# A nanobody against a Synergistes jonesii HTH luxR-type domain-containing protein

Target: MEPIAAHRIMGDSASSGEDGRMYAHIELGPRQIQILALYAGGLTRPEIQKKLRISDKQMDIAEDKISDCFKEYDMRDCARKWKEETMKK

Starting nanobody, numbered sequentially like the target: QVQLQESGGGLVEAGGSLRLSCLGSGLTSIINRVGWFRQAPGKEREFVASIRLSSGSANYADSVKGRFTISRDNAKNTVYLQMSSLKPEDTAVYYCAGEDKYDRHVWGQGTQVTVSS

This is the structural model for those sequences.
Amino acid sequence: MEPIAAHRIMGDSASSGEDGRMYAHIELGPRQIQILALYAGGLTRPEIQKKLRISDKQMDIAEDKISDCFKEYDMRDCARKWKEETMKK
Amino acid sequence: QVQLQESGGGLVEAGGSLRLSCLGSGLTSIINRVGWFRQAPGKEREFVASIRLSSGSANYADSVKGRFTISRDNAKNTVYLQMSSLKPEDTAVYYCAGEDKYDRHVWGQGTQVTVSS
């Protein structure tokens, strides 16, 4: 699975401030995208960790990057924003 | 089982500073993250900042970044929100929330912050 490129998330290449909602130009890696997709599918954190076979520390690191990317506390809100951005095309 | 209590709110002039505290018995044994939220009259509650208790990694809403700092003292079961360069727009009831490893949340009762011009 290819990471969501900053250009696709931002909607254009200019970084002009209109694309500031691209969440500070943080590129999401395959693990973060897998986690977002599973949260969007309704899985809980323990279920995601079991499915992906990742540790608490790995999950914490990934969630903190996701939270910073979307400026959200709740991973489900992050997943909602991510899904909305991928559907604008 | 975990109970959260905010303190440190009050009245402050614009440009001033306040430090909020979120105290919780058992905070570090059950809670993975603590977040600060605020709600002004007639508005929806909004995210302010969060901290991961194990690492100290913090996230901030854009409206407070550079002005507010979240920190923790795990030995004291306390999370702090240092607010600087306060504006009237920061006036709200501030809540802390804890998130456990099952994505369940517990909320404090809130503390009022009022920033006068």

All structures and binding effects described here are computed, and none has been measured.

## CDR1, CDR2 and CDR3 at the target surface

In the first trial, Arg33Leu+Gly35Val scores far below the starting design. Binder Arg33 in CDR1 lies against target Tyr73 and hydrogen bonds with it, while Gly35 just grazes it. The variant has no reliable pose. Leucine lacks arginine's polar tip and valine adds bulk, so either swap could be responsible.

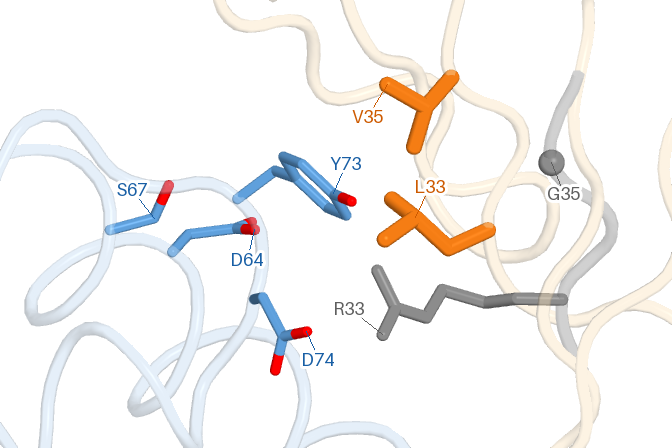
Arg33Leu+Gly35Val near target Ser67 and Tyr73, with old side chains gray, new ones orange and target residues blue. The close-ups each come from a single predicted structure, whose polar contacts are dashed; the text counts only contacts that most of the models share.

Ser57Ala+Asp103Ser scores level with the start, which remains the running best. Binder position 57 in CDR2 brushes target Asp64 either way. In CDR3, Ser103 gives up the aspartate's hydrogen bond to the target Arg45 backbone and only skims target Tyr39 and Arg76.

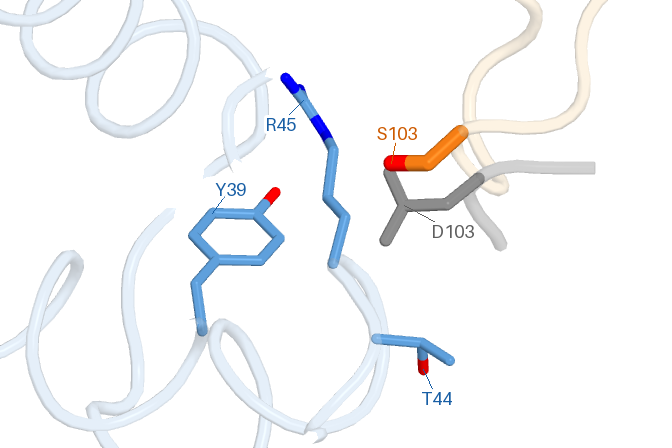
Asp103Ser with target Tyr39, Thr44 and Arg45.

Val34Met+Ser57Ala scores above the start and becomes the running best. Binder positions 34 and 57 keep their faint contacts with target Tyr73 and Asp64, respectively, but binder Arg33 gains a hydrogen bond to target Ser67. The longer methionine may help by repositioning CDR1, although the trial does not separate the two swaps.

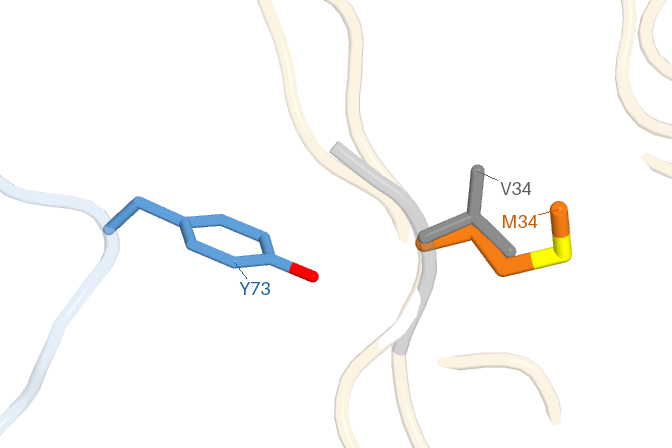
Val34Met with target Tyr73.

Asp103Ser+His105Gln scores far above the running best, and both swaps are carried forward. In the preceding design, binder Asp103 bonds to target Tyr39 and the Arg45 backbone but sits near the like charge of target Glu63. Serine sheds all three interactions and keeps a backbone hydrogen bond to target Arg76. Binder Gln105 trades histidine's packing against target Tyr73 and Asp74 for a hydrogen bond to Asp74.

Elsewhere, binder Asn32 gains a bond to target Asp60, and Arg33 loses its bond to target Ser67. Neutral polar groups plausibly suit these acidic surroundings, though Ser103 brings no evident gain in its earlier pairing.

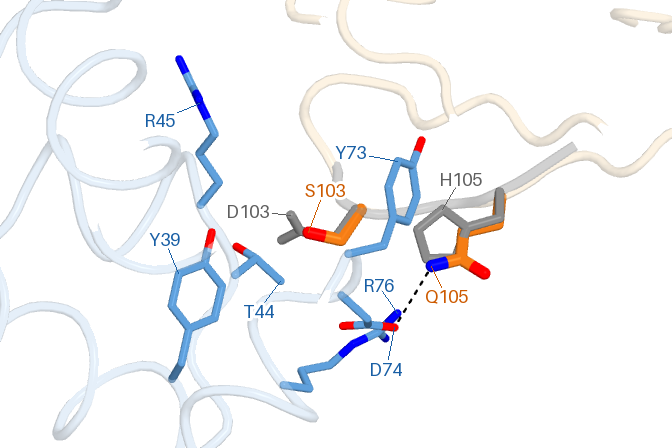
Asp103Ser+His105Gln with target Tyr39, Arg45, Tyr73, Asp74 and Arg76.

## Beside target Arg45, Pro46 and Tyr73

Met34Val+Lys101Ser scores far below the running best. Binder position 34 still only grazes target Tyr73, and position 101 target Arg45 and Pro46, so local contacts explain little. Binder Asn32 and Ser54 both lose their hydrogen bonds to target Asp60, suggesting an indirect effect on the loops.

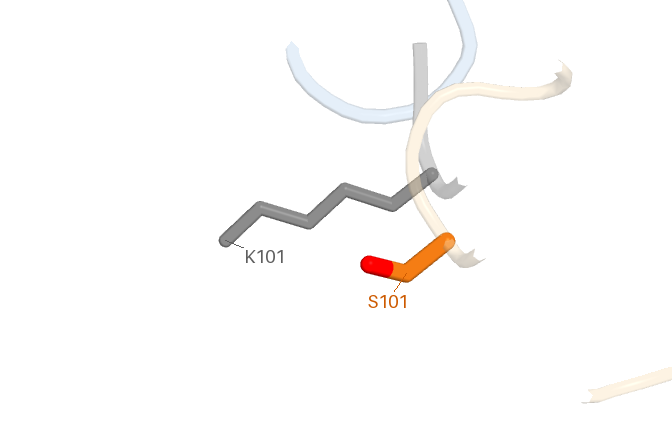
Lys101Ser, with no target residue close enough to draw.

With Glu99Ile+Lys101Ser, the design scores below the running best. Binder Ile99 packs against target Tyr73 and Asp74, removing a like-charge pairing with Asp74 but losing the backbone hydrogen bond to Tyr73. Binder Ser101 settles against target Arg45 and Pro46, bonding to Arg45 backbone to backbone. However, the binder loses Arg33's backbone bond and Phe47's packing at target Tyr73, along with Asn32's bond to target Asp60.

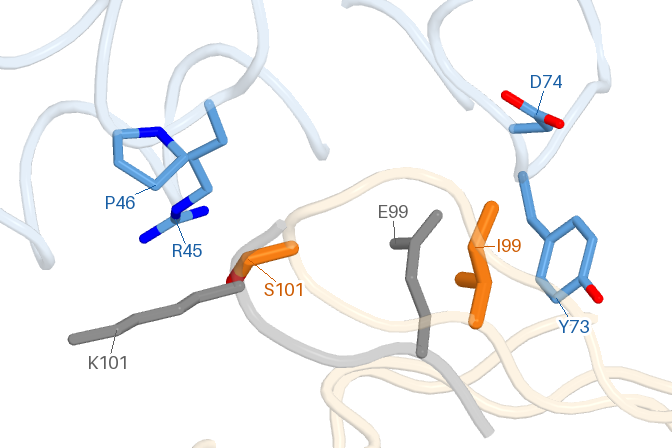
Glu99Ile+Lys101Ser with target Arg45, Pro46, Tyr73 and Asp74.

Thr28Ser+Glu99Ile also scores below the running best. Binder position 28 has no lasting target contact with either residue. The same bonds and packing disappear as in the previous trial, and binder Lys101 makes the contacts seen for Ser101. This points to the shared Ile99, whose branched side chain may unsettle the fit around target Tyr73.

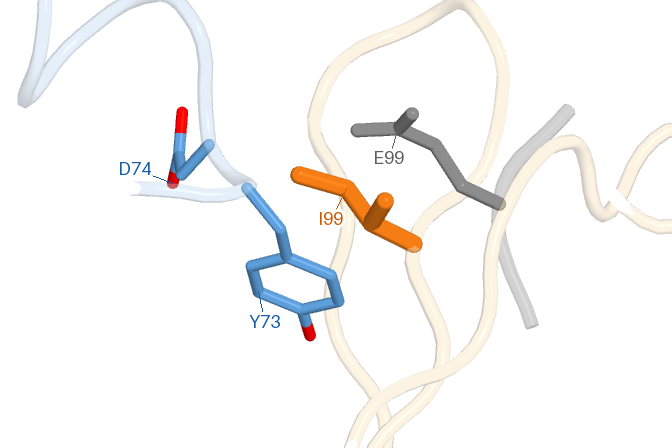
Glu99Ile with target Tyr73 and Asp74.

## CDR2 and the acidic helix

Ser50Asn+Lys101Ser scores far below the running best. Binder Ser50 rests against target Tyr73, whereas Lys101 hardly reaches target Arg45 and Pro46. Asparagine may crowd the tyrosine, but no dependable pose emerges to show it.

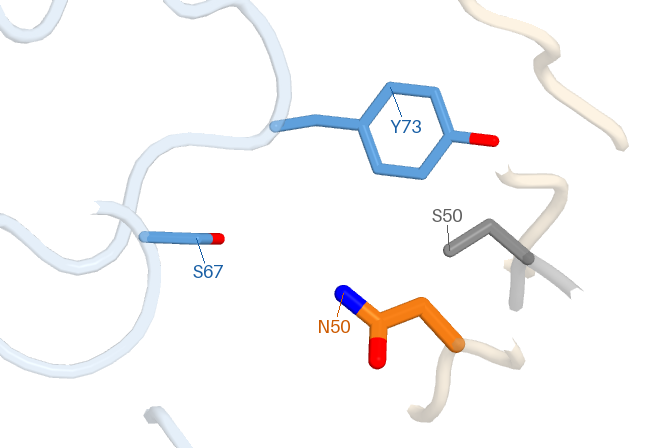
Ser50Asn with target Ser67 and Tyr73.

The Arg52Ala+Tyr102Phe variant scores far below the running best. Binder Arg52, although close to target Arg45, forms salt bridges with target Asp60, Glu63 and Asp64, and alanine can form none. Phenylalanine removes the hydroxyl from binder Tyr102, which lies on target Pro46. The pose becomes uncertain, plausibly through the lost charge.

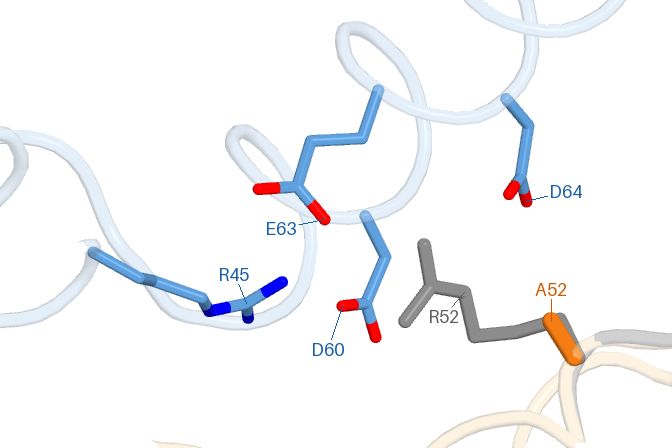
Arg52Ala, laid onto the earlier design's pose, with target Arg45, Asp60, Glu63 and Asp64.

Arg52Pro+Ser55Thr likewise scores far below the running best, with no convincing pose. Proline removes the same charge and constrains the backbone, while threonine adds a methyl where binder Ser55 skims target Asp64. Both trials suggest that this acidic patch favors a long, positive side chain.

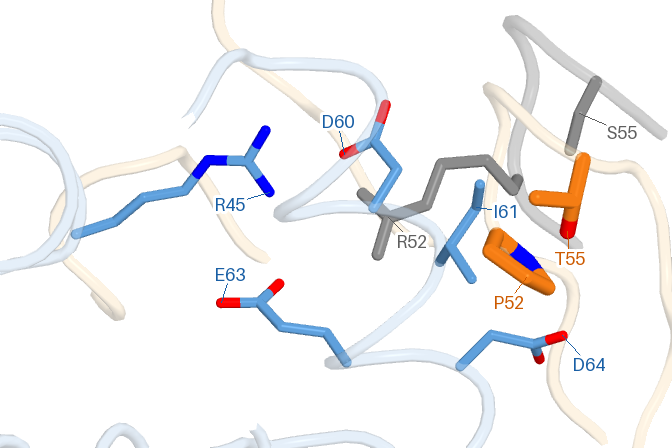
Arg52Pro+Ser55Thr with target Arg45, Asp60, Glu63 and Asp64.

## CDR3 and the residues around target Tyr73

Tyr102Trp+Ser103Asp scores below the running best. Binder Trp102 covers target Pro46, as tyrosine does. Asp103 recovers its bonds to target Tyr39 and the Arg45 backbone, along with its closeness to target Glu63, while binder Asn32 and Ser54 release target Asp60. Charge repulsion or the larger ring may outweigh the regained bonds.

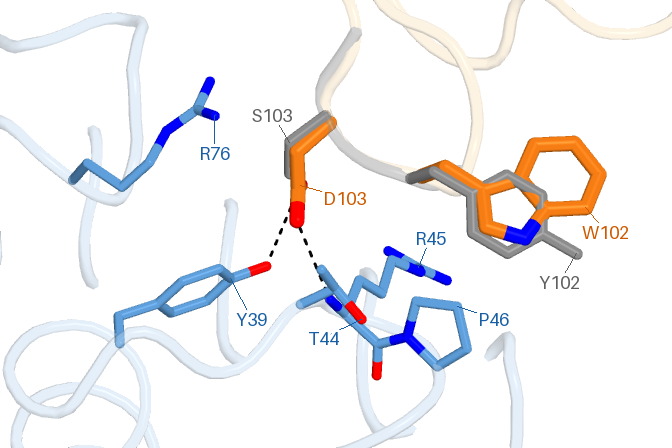
Tyr102Trp+Ser103Asp with target Tyr39, Arg45, Pro46 and Arg76.

For Gly35Asn+Tyr102Phe, the design scores far below the running best. Binder Phe102 stays on target Pro46, and Asn35 presses against target Tyr73, which glycine only grazes. The pose shifts: binder Ser55 gains a bond to target Asp64, but Arg33 loses its bonds to target Tyr73 and Asn32 its bond to target Asp60. A side chain at position 35 may displace the tyrosine.

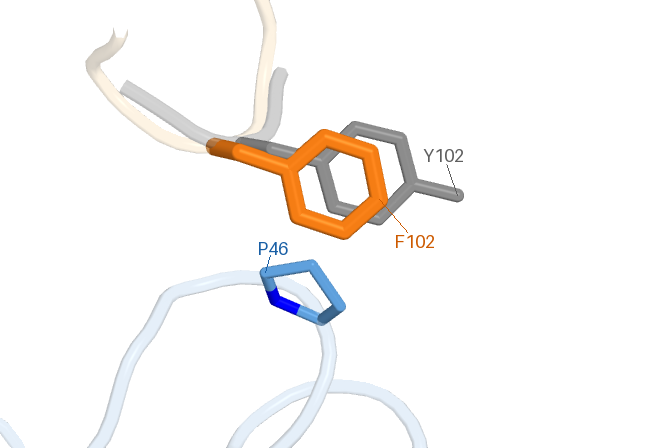
Tyr102Phe with target Pro46, the old binder laid onto the new pose.

Ser54Thr+Glu99Met scores far below the running best. Binder Thr54 barely reaches target Asp60, losing serine's hydrogen bond, and Asn32 lets go of it too. Binder Met99 keeps the backbone bond to target Tyr73 and packs against target Asp74 without a like charge. New bonds from binder Arg33 to target Ser67 and Ala97 to target Tyr73 apparently do not compensate.

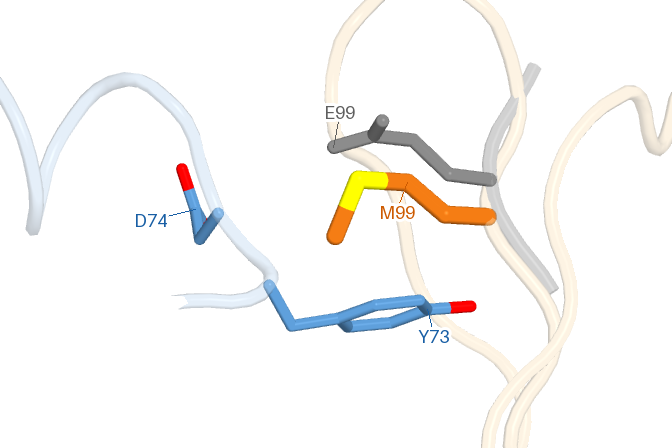
Glu99Met with target Tyr73 and Asp74.

Gly35Ser+Glu99Tyr scores far below the running best. Both swaps enlarge binder residues bordering target Tyr73, and no reliable pose remains. Crowding is a reasonable inference, though it cannot be assigned to either swap.

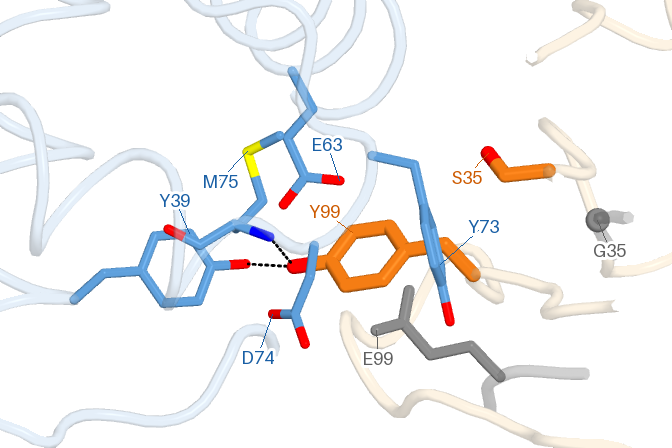
Gly35Ser+Glu99Tyr with target Glu63, Tyr73, Asp74 and Met75.

## Binder position 57 and the length of CDR3

Ala57Leu+Tyr102Lys scores far below the running best and yields no trustworthy pose. Leucine adds nonpolar bulk to the binder beside target Asp64. Lysine replaces the ring on target Pro46 with a positive charge, possibly a poor match next to target Arg45.

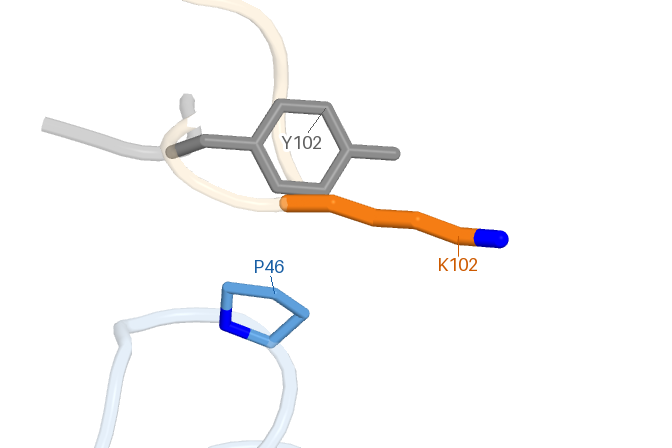
Tyr102Lys with target Pro46.

The pairing Ala57Met+Ala97Asp scores below the running best. Binder Met57 reaches across target Asp64, Ser67 and Asp68, while Asp97 loses alanine's light touch on target Tyr73. The pose shifts, costing the bonds from binder Arg33 to target Tyr73 and Asn32 to target Asp60. The extra packing apparently cannot replace them.

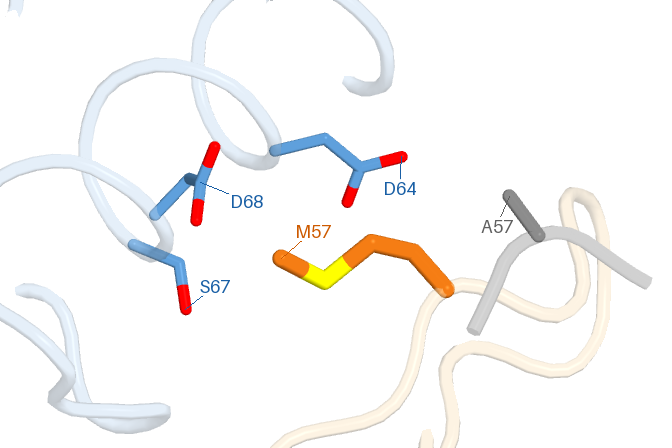
Ala57Met with target Asp64, Ser67 and Asp68.

Ala97Tyr+Lys101Tyr scores far below the running best. Large rings replace two binder residues that scarcely meet the target, one near its Tyr73 and the other near its Arg45 and Pro46. With the pose unresolved, crowding remains only a possibility.

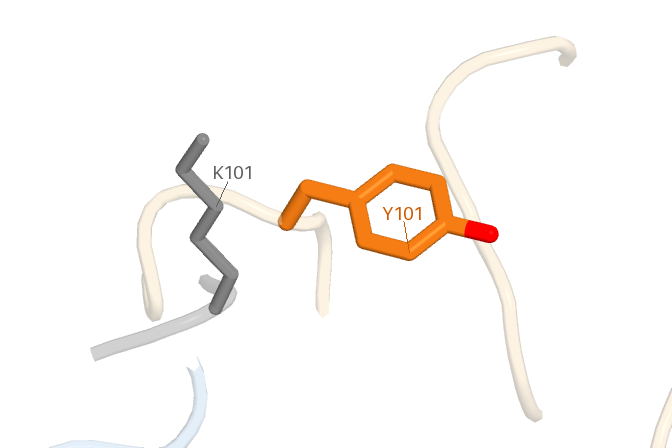
Lys101Tyr, with no target residue close enough to draw.

Ser54Phe+Ala97Tyr scores far below the running best despite new contacts. Binder Phe54 lies against target Asp56 and Asp60, bonding to Asp60 through its backbone, and Tyr97 packs and bonds with target Tyr73. The binder shifts, losing Phe37's packing and Arg33's backbone bond at target Tyr73, plus Asn32's bond to target Asp60. The rings seem to fit only by disturbing existing contacts.

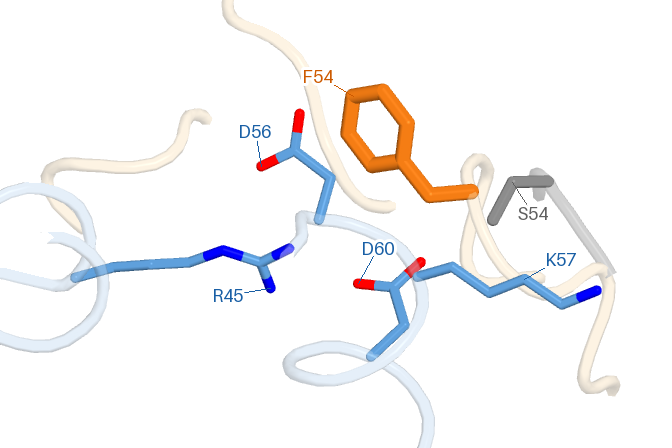
Ser54Phe with target Arg45, Asp56, Lys57 and Asp60.

Lys101Tyr+Ser103Tyr scores far below the running best. The swaps put bulky rings near target Arg45 and Pro46 and where the binder's Ser103 backbone bonds to target Arg76. No credible pose results, so the cause stays uncertain.

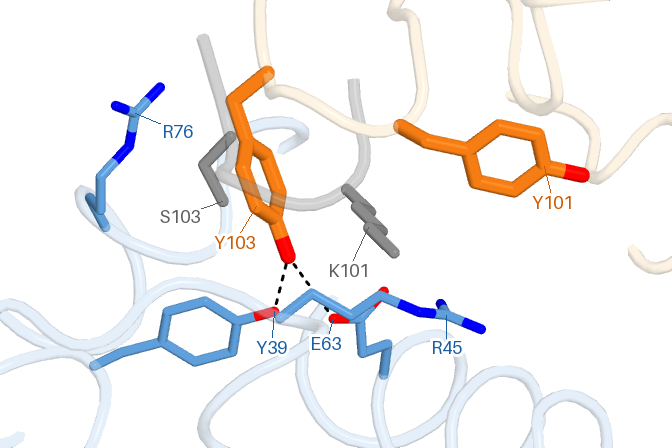
Lys101Tyr+Ser103Tyr with target Tyr39, Arg45, Glu63 and Arg76.

## The whole interface

The overall best carries Val34Met+Ser57Ala+Asp103Ser+His105Gln and scores far above the start, with a predicted interface of moderate confidence.

Final nanobody: QVQLQESGGGLVEAGGSLRLSCLGSGLTSIINRMGWFRQAPGKEREFVASIRLSSGAANYADSVKGRFTISRDNAKNTVYLQMSSLKPEDTAVYYCAGEDKYSRQVWGQGTQVTVSS

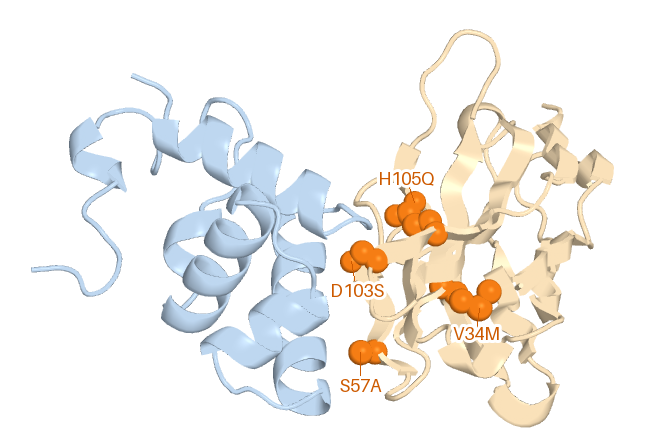
The final complex, with the target pale blue, the binder pale orange and side chains that differ from the start as orange spheres.

The predictions favor a close fit around target Tyr73, supplied by binder Arg33, Ser50 and Glu99 and the framework rings Phe37 and Phe47. Nearby, they favor small residues at binder positions 35 and 97, and methionine at 34.

On the target's acidic helix, they favor a positive binder Arg52 bridging Asp60, Glu63 and Asp64, with the small polar Asn32 and Ser54 bonding to Asp60. Every lower-scoring variant with a defined pose loses the Asn32 bond. Toward the edge, binder Asn59 meets target Asp64 and Asp68, and binder Asp62 pairs with target Lys71.

In CDR3, the favored arrangement has Tyr102 on target Pro46, a small neutral Ser103 beside target Arg76, and the Gln105 amide available to target Asp74.

Because the swaps come in pairs, individual preferences remain inferences. The predictions disfavor removing either binder arginine at 33 or 52, adding bulk around target Tyr73, replacing binder Glu99 with a hydrophobic residue, and gaining packing at the expense of the hydrogen bonds to target Tyr73 and Asp60.